Scientist: What surface does the binder cover on this MSP domain-containing protein from Flavipsychrobacter stenotrophus?

Colleague: Mostly strands and their adjoining loops, with charged side chains interspersed among nonpolar ones. Every structure and outcome we discuss is computed, not measured.

Scientist: The target is: MSNSIPQVKLANVDSAHTTFATILTNPRLTTGLPNCKVTEFTISFTIKDGKTFGPYPTHGNMLTDEQKIVLKNIRNEHVRILVERINIRCDEQDFQPKNIVLDF

The starting antibody Fv is: VH: EVQLLESGPELVRLGASVKVSCKASGYTFTDNHMYWVKQSHGKSLEWIGYINPYDDRTSYNQKFKGKATLTVDKSSSTAFMHLNSLTSEDSAVYYCARDFKDPVSGKIDAYWGQGTSVTVSS VL: DIVMTQAAPSVPVTPGESVSISCRSSKSLDESDLVTYLYWFLQRPGQSPQLLIYRASNRASGVPDRFSGSGSGTAFTLRISKVEAEDVGVYYCMQDLTRQLTFGGGTKLDVK

Computed backbone of the complex, before any changes:
Amino acid sequence: MSNSIPQVKLANVDSAHTTFATILTNPRLTTGLPNCKVTEFTISFTIKDGKTFGPYPTHGNMLTDEQKIVLKNIRNEHVRILVERINIRCDEQDFQPKNIVLDF
Amino acid sequence: EVQLLESGPELVRLGASVKVSCKASGYTFTDNHMYWVKQSHGKSLEWIGYINPYDDRTSYNQKFKGKATLTVDKSSSTAFMHLNSLTSEDSAVYYCARDFKDPVSGKIDAYWGQGTSVTVSS
Amino acid sequence: DIVMTQAAPSVPVTPGESVSISCRSSKSLDESDLVTYLYWFLQRPGQSPQLLIYRASNRASGVPDRFSGSGSGTAFTLRISKVEAEDVGVYYCMQDLTRQLTFGGGTKLDVK
Repeated sequence: MSNSIPQVKLANVDSAHTTFATILTNPRLTTGLPNCKVTEFTISFTIKDGKTFGPYPTHGNMLTDEQKIVLKNIRNEHVRILVERINIRCDEQDFQPKNIVLDF
Repeated sequence: EVQLLESGPELVRLGASVKVSCKASGYTFTDNHMYWVKQSHGKSLEWIGYINPYDDRTSYNQKFKGKATLTVDKSSSTAFMHLNSLTSEDSAVYYCARDFKDPVSGKIDAYWGQGTSVTVSS
Repeated sequence: DIVMTQAAPSVPVTPGESVSISCRSSKSLDESDLVTYLYWFLQRPGQSPQLLIYRASNRASGVPDRFSGSGSGTAFTLRISKVEAEDVGVYYCMQDLTRQLTFGGGTKLDVK
């Protein structure tokens, strides 16, 4: 299984390091392919002291309002964002891309 | 309180079919995947597949493709597993299990049904 | 498929002793060095499986401190300090790296 699965990005970020503002401005997962869409994901936020918020199973491709509120409340922390259990659907087929890890 | 209540024991003939139910309560049924697991007598656990009640998307262990069919009825918060063309190797206890629900504390619970015994007789 | 191996099918124990149960996977269960998709379950006689440890080292809700998990990569250990009578049962490791779940063969805690 070495086939290339479509890449998924949170907030269209290409690097592992970003900002709170970048995430909140575009709080969605995208594939970059018009025939593919993210149908579900699970997201968690971990701060420096090891406290983890989530994991939050989520339908669709958007952070929920509750998740954005959590993120806003910890915006001044060093935050690791983990996106896991991602499903994308491309032309009626499902694929499970790699986890996404971002810091801010 | 989260509960998963499975249907009662089944005694079925070779070649027949059986449908096991798993009624969920104490949470929003569509928030979590439902997993099905087989345990043959004196043996380990085998994953059969899961269903996402939100969109009916399924995923199966290759071993059980064509044998098991997973469905849900959202109106009754019930998941179903249908087994066809039964053989003696299908005699087992079958569990439903819910995946992780987002607890405020960040700790994870898993919830299992009580198990449904299926006995296939000739 | 990822093969999960519990080499010991049974471990004898005297109440009050500590015991370790080993599990190996055929492939690393670490994802990007952040998450290890290894889980431990206890199945007591006549009962459904119960989650003890998730993601290698985290206790599930209500699980006593005497249970601890450790390990990464392909080698994992469940430790039970000061075994109690209620700890009798079969312990299974499970991986969920690929959403194609596989279980170890189980290790029975055999109370003497």

Numbering is sequential along each chain. HC and LC mark the binder's heavy and light chains, and residues without either label are the target's. Each variant is compared with the template, the best design so far.

What happens with HC Thr30Asp/LC Glu31Phe? The threonine's backbone hydrogen-bonds to target His59, and the glutamate rests against Asn99.

Colleague: A large predicted loss, with no reliable binding pose. An aromatic ring may suit the polar Asn99 poorly, but the new aspartate could also be responsible.

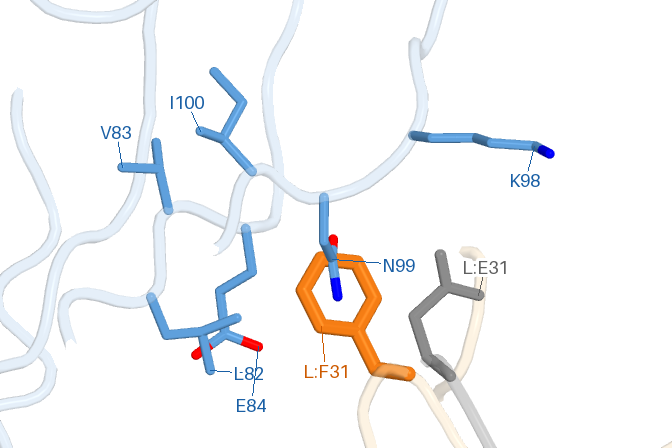
LC Glu31Phe overlaid on the template's pose near target Glu84 and Asn99, with the old side chain gray, the new one orange and target residues blue. These views use one predicted model apiece and draw its polar contacts as dashes; the text follows the consensus of the predictions, so the two can differ.

Scientist: And HC Tyr54Phe/Asp102Tyr? The old residues lie against target His59 and Tyr56, respectively.

Colleague: The ranking is about the same, so the template stays. HC Phe54 still meets His59, suggesting the hydroxyl is dispensable. HC Tyr102 lies against Gly54 and Pro55, but HC Phe100 leaves Pro55 and LC Arg99 loses contacts, perhaps offsetting any benefit.

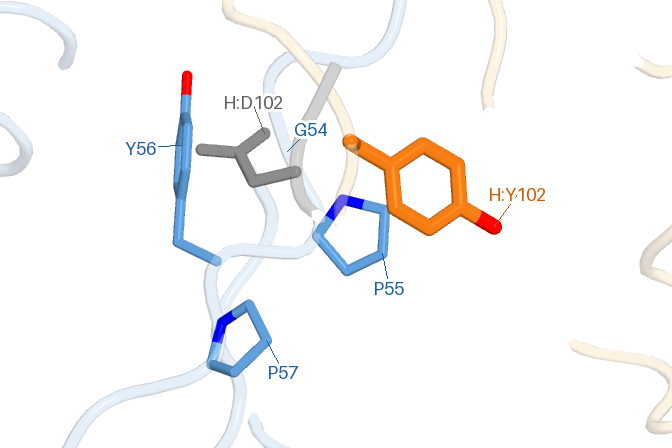
HC Asp102Tyr beside target Gly54, Pro55 and Tyr56.

Scientist: What about HC Tyr54Arg/Arg57Phe? Besides the tyrosine's contact with His59, the arginine forms a salt bridge with Glu40 and touches Asn87 and Asp94.

Colleague: It ranks far worse, and its placement is uncertain. Removing a positive charge from an acidic patch and a ring from His59 could each be costly.

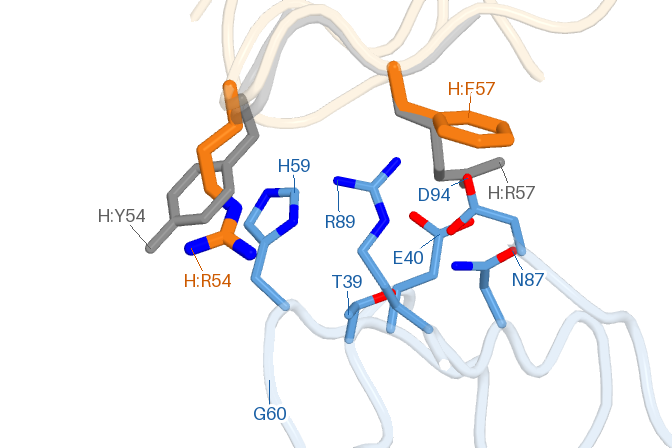
HC Tyr54Arg/Arg57Phe overlaid on the template's pose near target Glu40, His59 and Asp94.

Scientist: Take HC His33Trp/LC Tyr37Asn. The histidine hydrogen-bonds to Glu40, while the tyrosine bonds to Glu84 and Asn99 and leans on Arg85.

Colleague: That gives a predicted loss, without a dependable pose. Asparagine may be too short to reach the tyrosine's partners, and tryptophan may crowd its site.

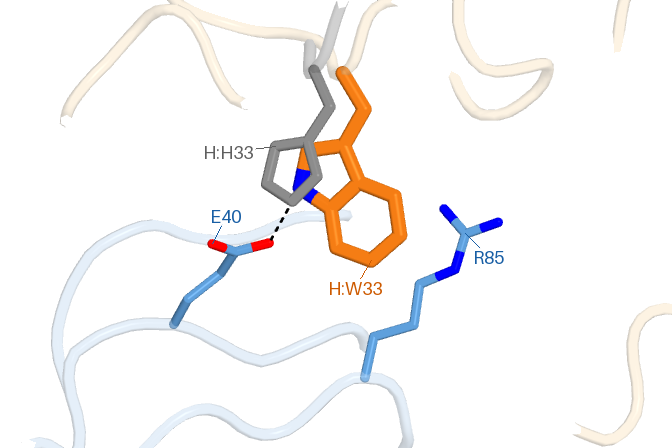
HC His33Trp with target Glu40 and Arg85.

Scientist: How does HC Asp102His/Gly106Leu fare? The aspartate contacts Tyr56, and the glycine grazes Gly54.

Colleague: It ranks level with the template. The histidine only brushes Gly54, and the leucine finds no lasting partner. The contact with Tyr56 seems to matter little.

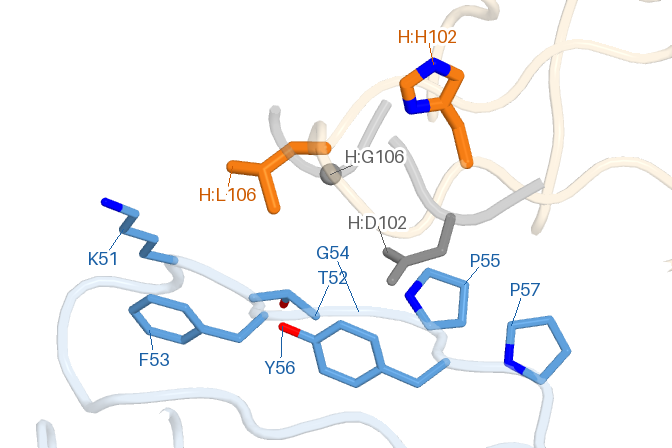
HC Asp102His/Gly106Leu beside the target stretch from Lys51 to Pro57.

Scientist: And HC Thr30Ser/Phe100Gln, where the threonine's backbone bonds to His59 and the phenylalanine sits against Pro55?

Colleague: Essentially no predicted change. Serine keeps the backbone bond, which needs no particular side chain. Glutamine gives up Pro55, so that ring contact appears expendable.

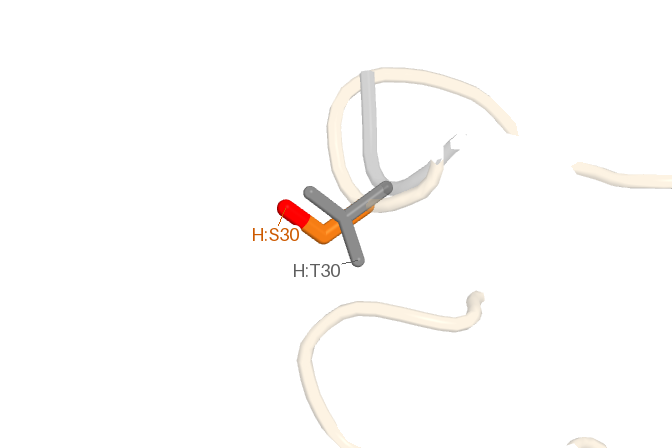
HC Thr30Ser, with no target residue close enough to draw.

Scientist: What does HC Asp55Asn do? That aspartate has no persistent contact with the target.

Colleague: It ranks better and becomes the template. The asparagine has no steady partner either, but LC Asp33 gains a salt bridge with Arg80, and LC Leu34 now meets Thr46. Removing a negative charge from a loop facing acidic target residues may help, though local contacts don't explain the gain.

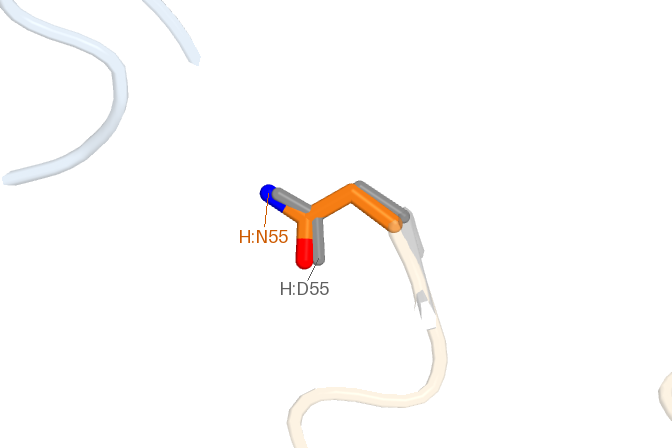
HC Asp55Asn, with no target residue within drawing range.

Scientist: What about LC Tyr37Thr alone? The tyrosine now rests on Glu84 and hydrogen-bonds to it and to Asn99.

Colleague: The predicted loss is large, and no trustworthy pose emerges. This substitution isolates the position. Threonine has a hydroxyl too, but probably cannot reach those partners or replace the ring's packing.

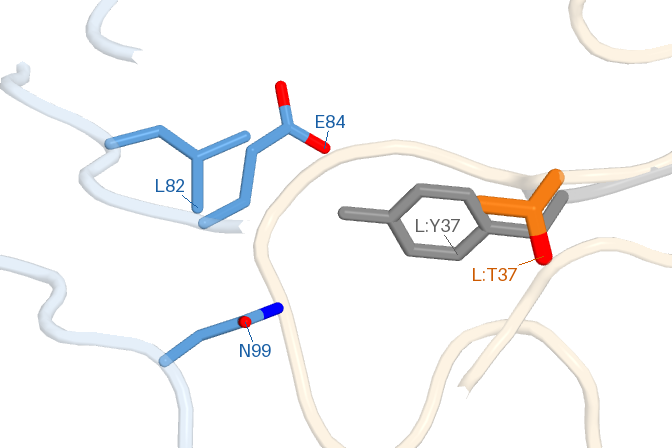
LC Tyr37Thr overlaid on the template's pose beside target Leu82, Glu84 and Asn99.

Scientist: Consider HC Lys101Tyr/LC Leu97Tyr. Neither original residue holds a steady target contact.

Colleague: A predicted gain, and both carry into the new template. HC Tyr101 settles against Thr42, Pro55, Glu84 and Arg85, and hydrogen-bonds to Glu84. A ring with a polar tip plausibly suits this mixed surface. LC Tyr97 only skims Asn99, so the HC substitution looks the likelier contributor, though neither is tested alone.

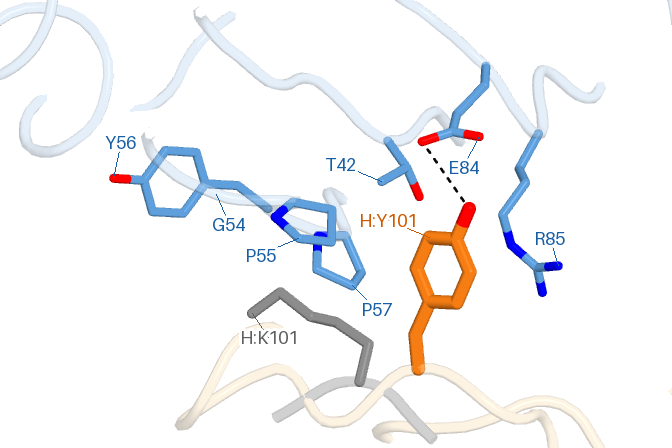
HC Lys101Tyr among target Thr42, Pro55, Glu84 and Arg85.

Scientist: How about HC His33Trp/LC Tyr97Gln? The histidine bonds to Glu40, and the tyrosine has that light touch on Asn99.

Colleague: This variant ranks worse. Tryptophan keeps the Glu40 bond and reaches Arg85, while glutamine has no stable contact. HC Tyr101 loses its packing on Thr42 and Glu84, and LC Glu31 its bond to Asn99. Despite new bonds elsewhere, the larger ring may unsettle its neighbours, although the glutamine could contribute.

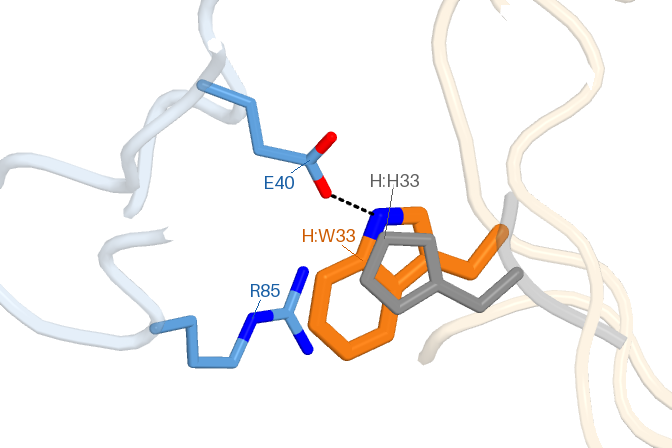
HC His33Trp next to target Glu40 and Arg85.

Scientist: And HC Val104Arg/LC Gln100Pro? Neither old side chain consistently touches the target.

Colleague: The pair ranks better, so both join the template. Neither new residue has a steady contact. However, LC Tyr97 gains a backbone bond to Gln96, and LC Arg99 bonds to Asn87 and the backbone of Phe95, while leaving Arg85. HC Arg57 also stops packing on Asp94. Proline may stiffen the LC's third binding loop in a useful shape, but its effect can't be separated from the arginine's.

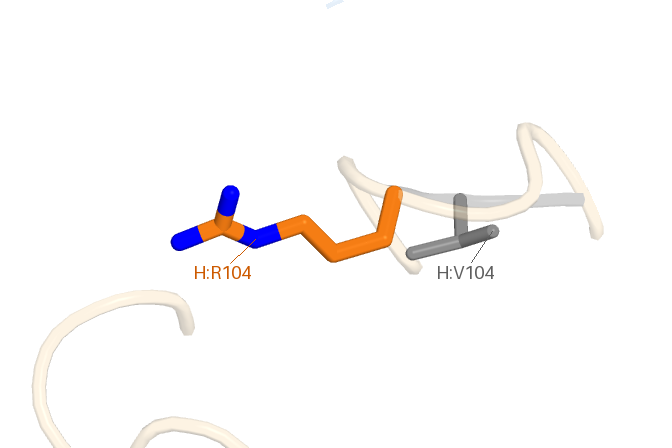
HC Val104Arg, with no target residue near enough to show.

Scientist: What comes of HC Arg57Gln/LC Tyr37Met? The arginine now forms salt bridges with Glu92 and Asp94, lying against the like-charged Arg89. The tyrosine bonds to Glu84 and Asn99.

Colleague: It ranks far worse. Glutamine hydrogen-bonds to Thr39 and Asp94, and methionine lies against Leu82. HC Tyr101 loses its Glu84 bond, and LC Leu34 leaves Arg80 and Val101. Neutral and nonpolar replacements apparently cannot make up for the lost salt bridges and hydroxyl.

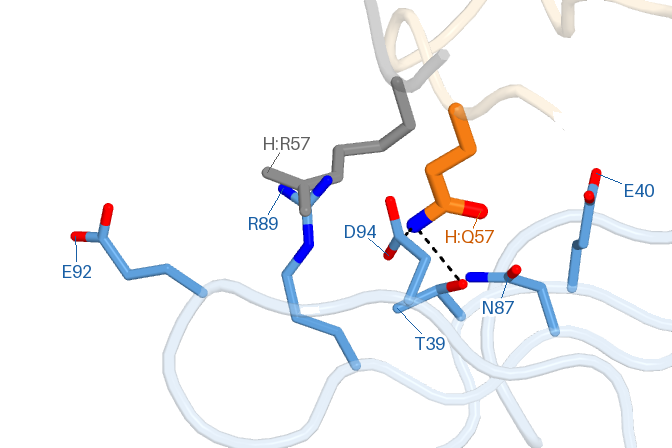
HC Arg57Gln near target Thr39, Arg89, Glu92 and Asp94.

Scientist: What about HC Ser105Thr, at a position with no regular target contact?

Colleague: The ranking hardly moves. Threonine finds no partner either, so its extra methyl presumably has nothing to act on.

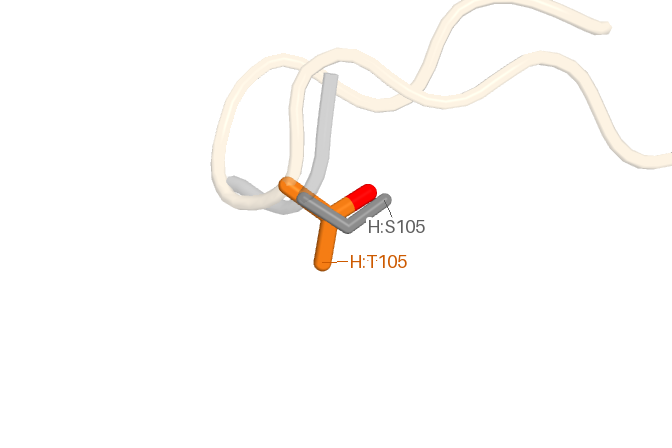
HC Ser105Thr, with no target residue close enough to appear.

Scientist: Take HC Gly106Phe/LC Asp33Gln. The glycine grazes Gly54 and Pro55, and the aspartate forms the salt bridge with Arg80.

Colleague: The result is a predicted loss. Phenylalanine reaches Tyr56, but glutamine has no lasting contact. LC Ser32 trades its bond to Arg80 for a backbone one, and LC bonds to Gln96 and Asn87 disappear. Since leucine was tolerated at HC position 106, I suspect the missing charge, though the ring isn't cleared.

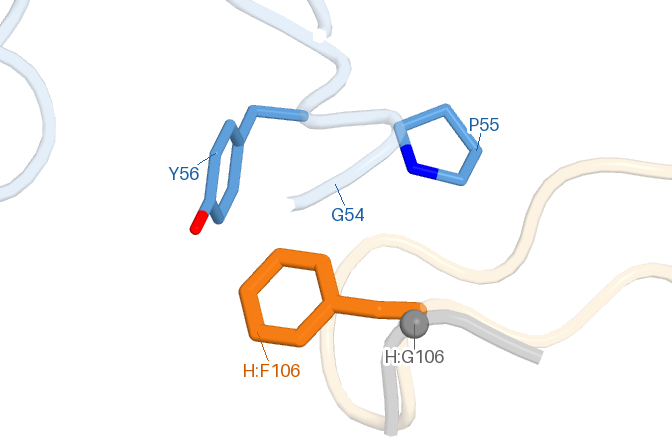
HC Gly106Phe beside target Gly54, Pro55 and Tyr56.

Scientist: And LC Ser32Asp/Thr98Ile? The serine hydrogen-bonds to Arg80, and the threonine just brushes Gln96.

Colleague: No appreciable predicted change, so the template stands. Aspartate makes a salt bridge with Arg80, while isoleucine has no steady partner. LC Tyr97 and LC Arg99 lose bonds to Gln96, Asn87 and Phe95, which may cancel the benefit.

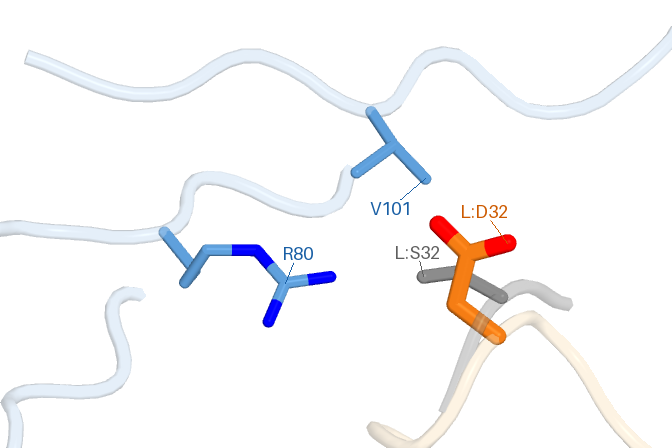
LC Ser32Asp with target Arg80 and Val101.

Scientist: How does HC Tyr35His/LC Tyr37Glu do? The HC tyrosine hydrogen-bonds to Arg85, and the LC one to Glu84 and Asn99.

Colleague: A large predicted loss, with the pose unresolved. Glutamate would put negative charge beside Glu84, and histidine may fall short of Arg85. Either could contribute.

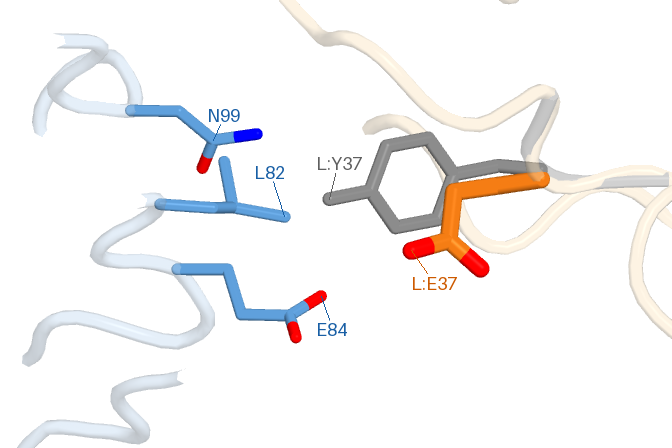
LC Tyr37Glu overlaid on the template's pose near target Leu82, Glu84 and Asn99.

Scientist: What about HC Thr30Gln? In this template the threonine only skims His59.

Colleague: It ranks about the same. Glutamine's contact is equally faint, consistent with a peripheral position.

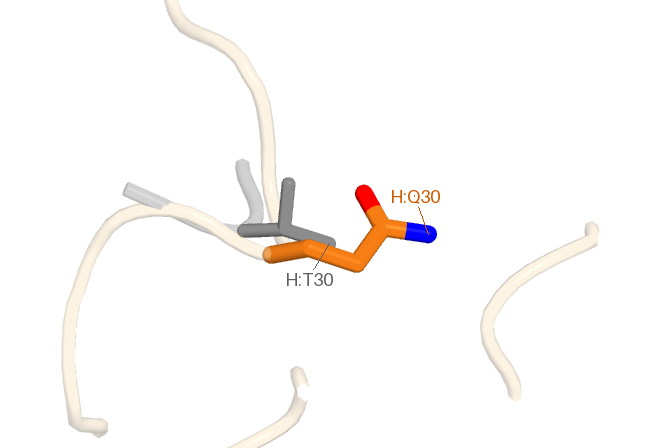
HC Thr30Gln, with no target residue in drawing range.

Scientist: And LC Leu34Val/Tyr37Phe? The leucine nestles against Thr46, Arg80 and Val101, and the tyrosine bonds to Glu84 and Asn99.

Colleague: That ranks far worse. Valine retains only Arg80, and phenylalanine rests on Glu84 without hydrogen bonding. Other LC bonds to Arg80, Phe95 and Gln96 also vanish. Both the tyrosine's hydroxyl and the leucine's reach may matter, but their shares are unknown.

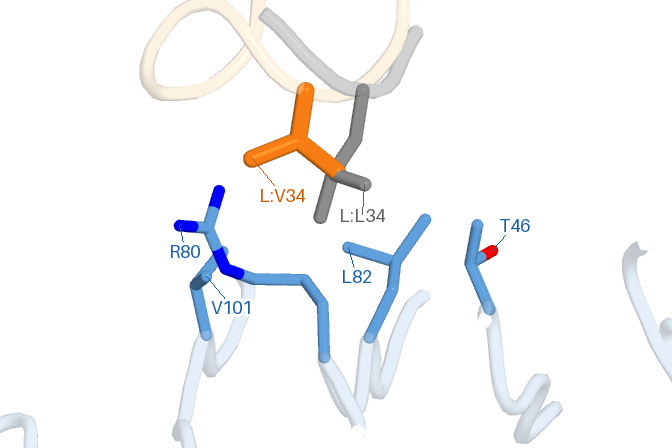
LC Leu34Val near target Thr46, Arg80, Leu82 and Val101.

Scientist: Which design is best overall?

Colleague: The one carrying HC Asp55Asn/Lys101Tyr/Val104Arg and LC Leu97Tyr/Gln100Pro. It ranks far better than the start, with a confidently predicted interface.

Its sequence is: VH: EVQLLESGPELVRLGASVKVSCKASGYTFTDNHMYWVKQSHGKSLEWIGYINPYNDRTSYNQKFKGKATLTVDKSSSTAFMHLNSLTSEDSAVYYCARDFYDPRSGKIDAYWGQGTSVTVSS VL: DIVMTQAAPSVPVTPGESVSISCRSSKSLDESDLVTYLYWFLQRPGQSPQLLIYRASNRASGVPDRFSGSGSGTAFTLRISKVEAEDVGVYYCMQDYTRPLTFGGGTKLDVK

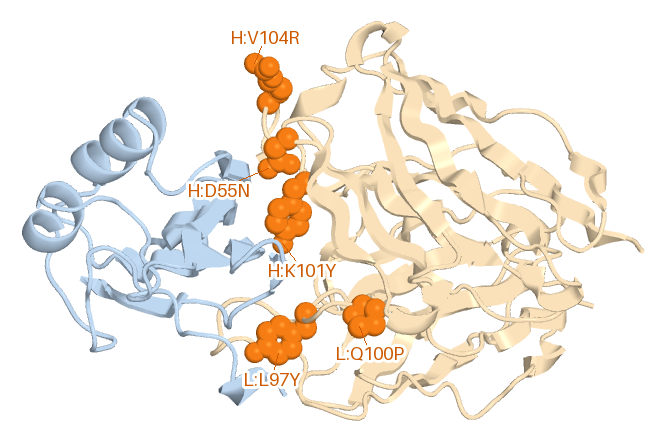
The whole final complex, with the target pale blue, the binder pale orange and side chains that differ from the start as orange spheres.

Scientist: So what does this target want from a binder?

Colleague: The predictions favor tyrosines around Glu84 and Arg85. The clearest case is LC Tyr37, since every variant replacing it ranks worse. HC Tyr101 adds packing and a bond to Glu84, while HC Tyr35 bonds to Arg85.

The favored model also pairs opposite charges: LC Arg55 with Glu84, HC Asp99 and LC Asp96 with Arg85, LC Asp33 with Arg80, and HC Arg57 with Glu92 and Asp94. HC His33 and HC Asn52 offer hydrogen bonds to Glu40. Nonpolar LC Leu34 and LC Val35 cover Val101 and Leu82, and HC Tyr54 sets a ring against His59.

Away from direct contact, the predictions favor neutral asparagine at HC position 55, and HC Arg104 together with LC Pro100. Extra bulk at HC positions 102, 105 and 106 brings no predicted gain. Above all, avoid replacing LC Tyr37. On the weaker evidence of paired substitutions, also avoid tryptophan at HC position 33, shortening LC Leu34, and removing the charge from HC Arg57, LC Glu31 or LC Asp33.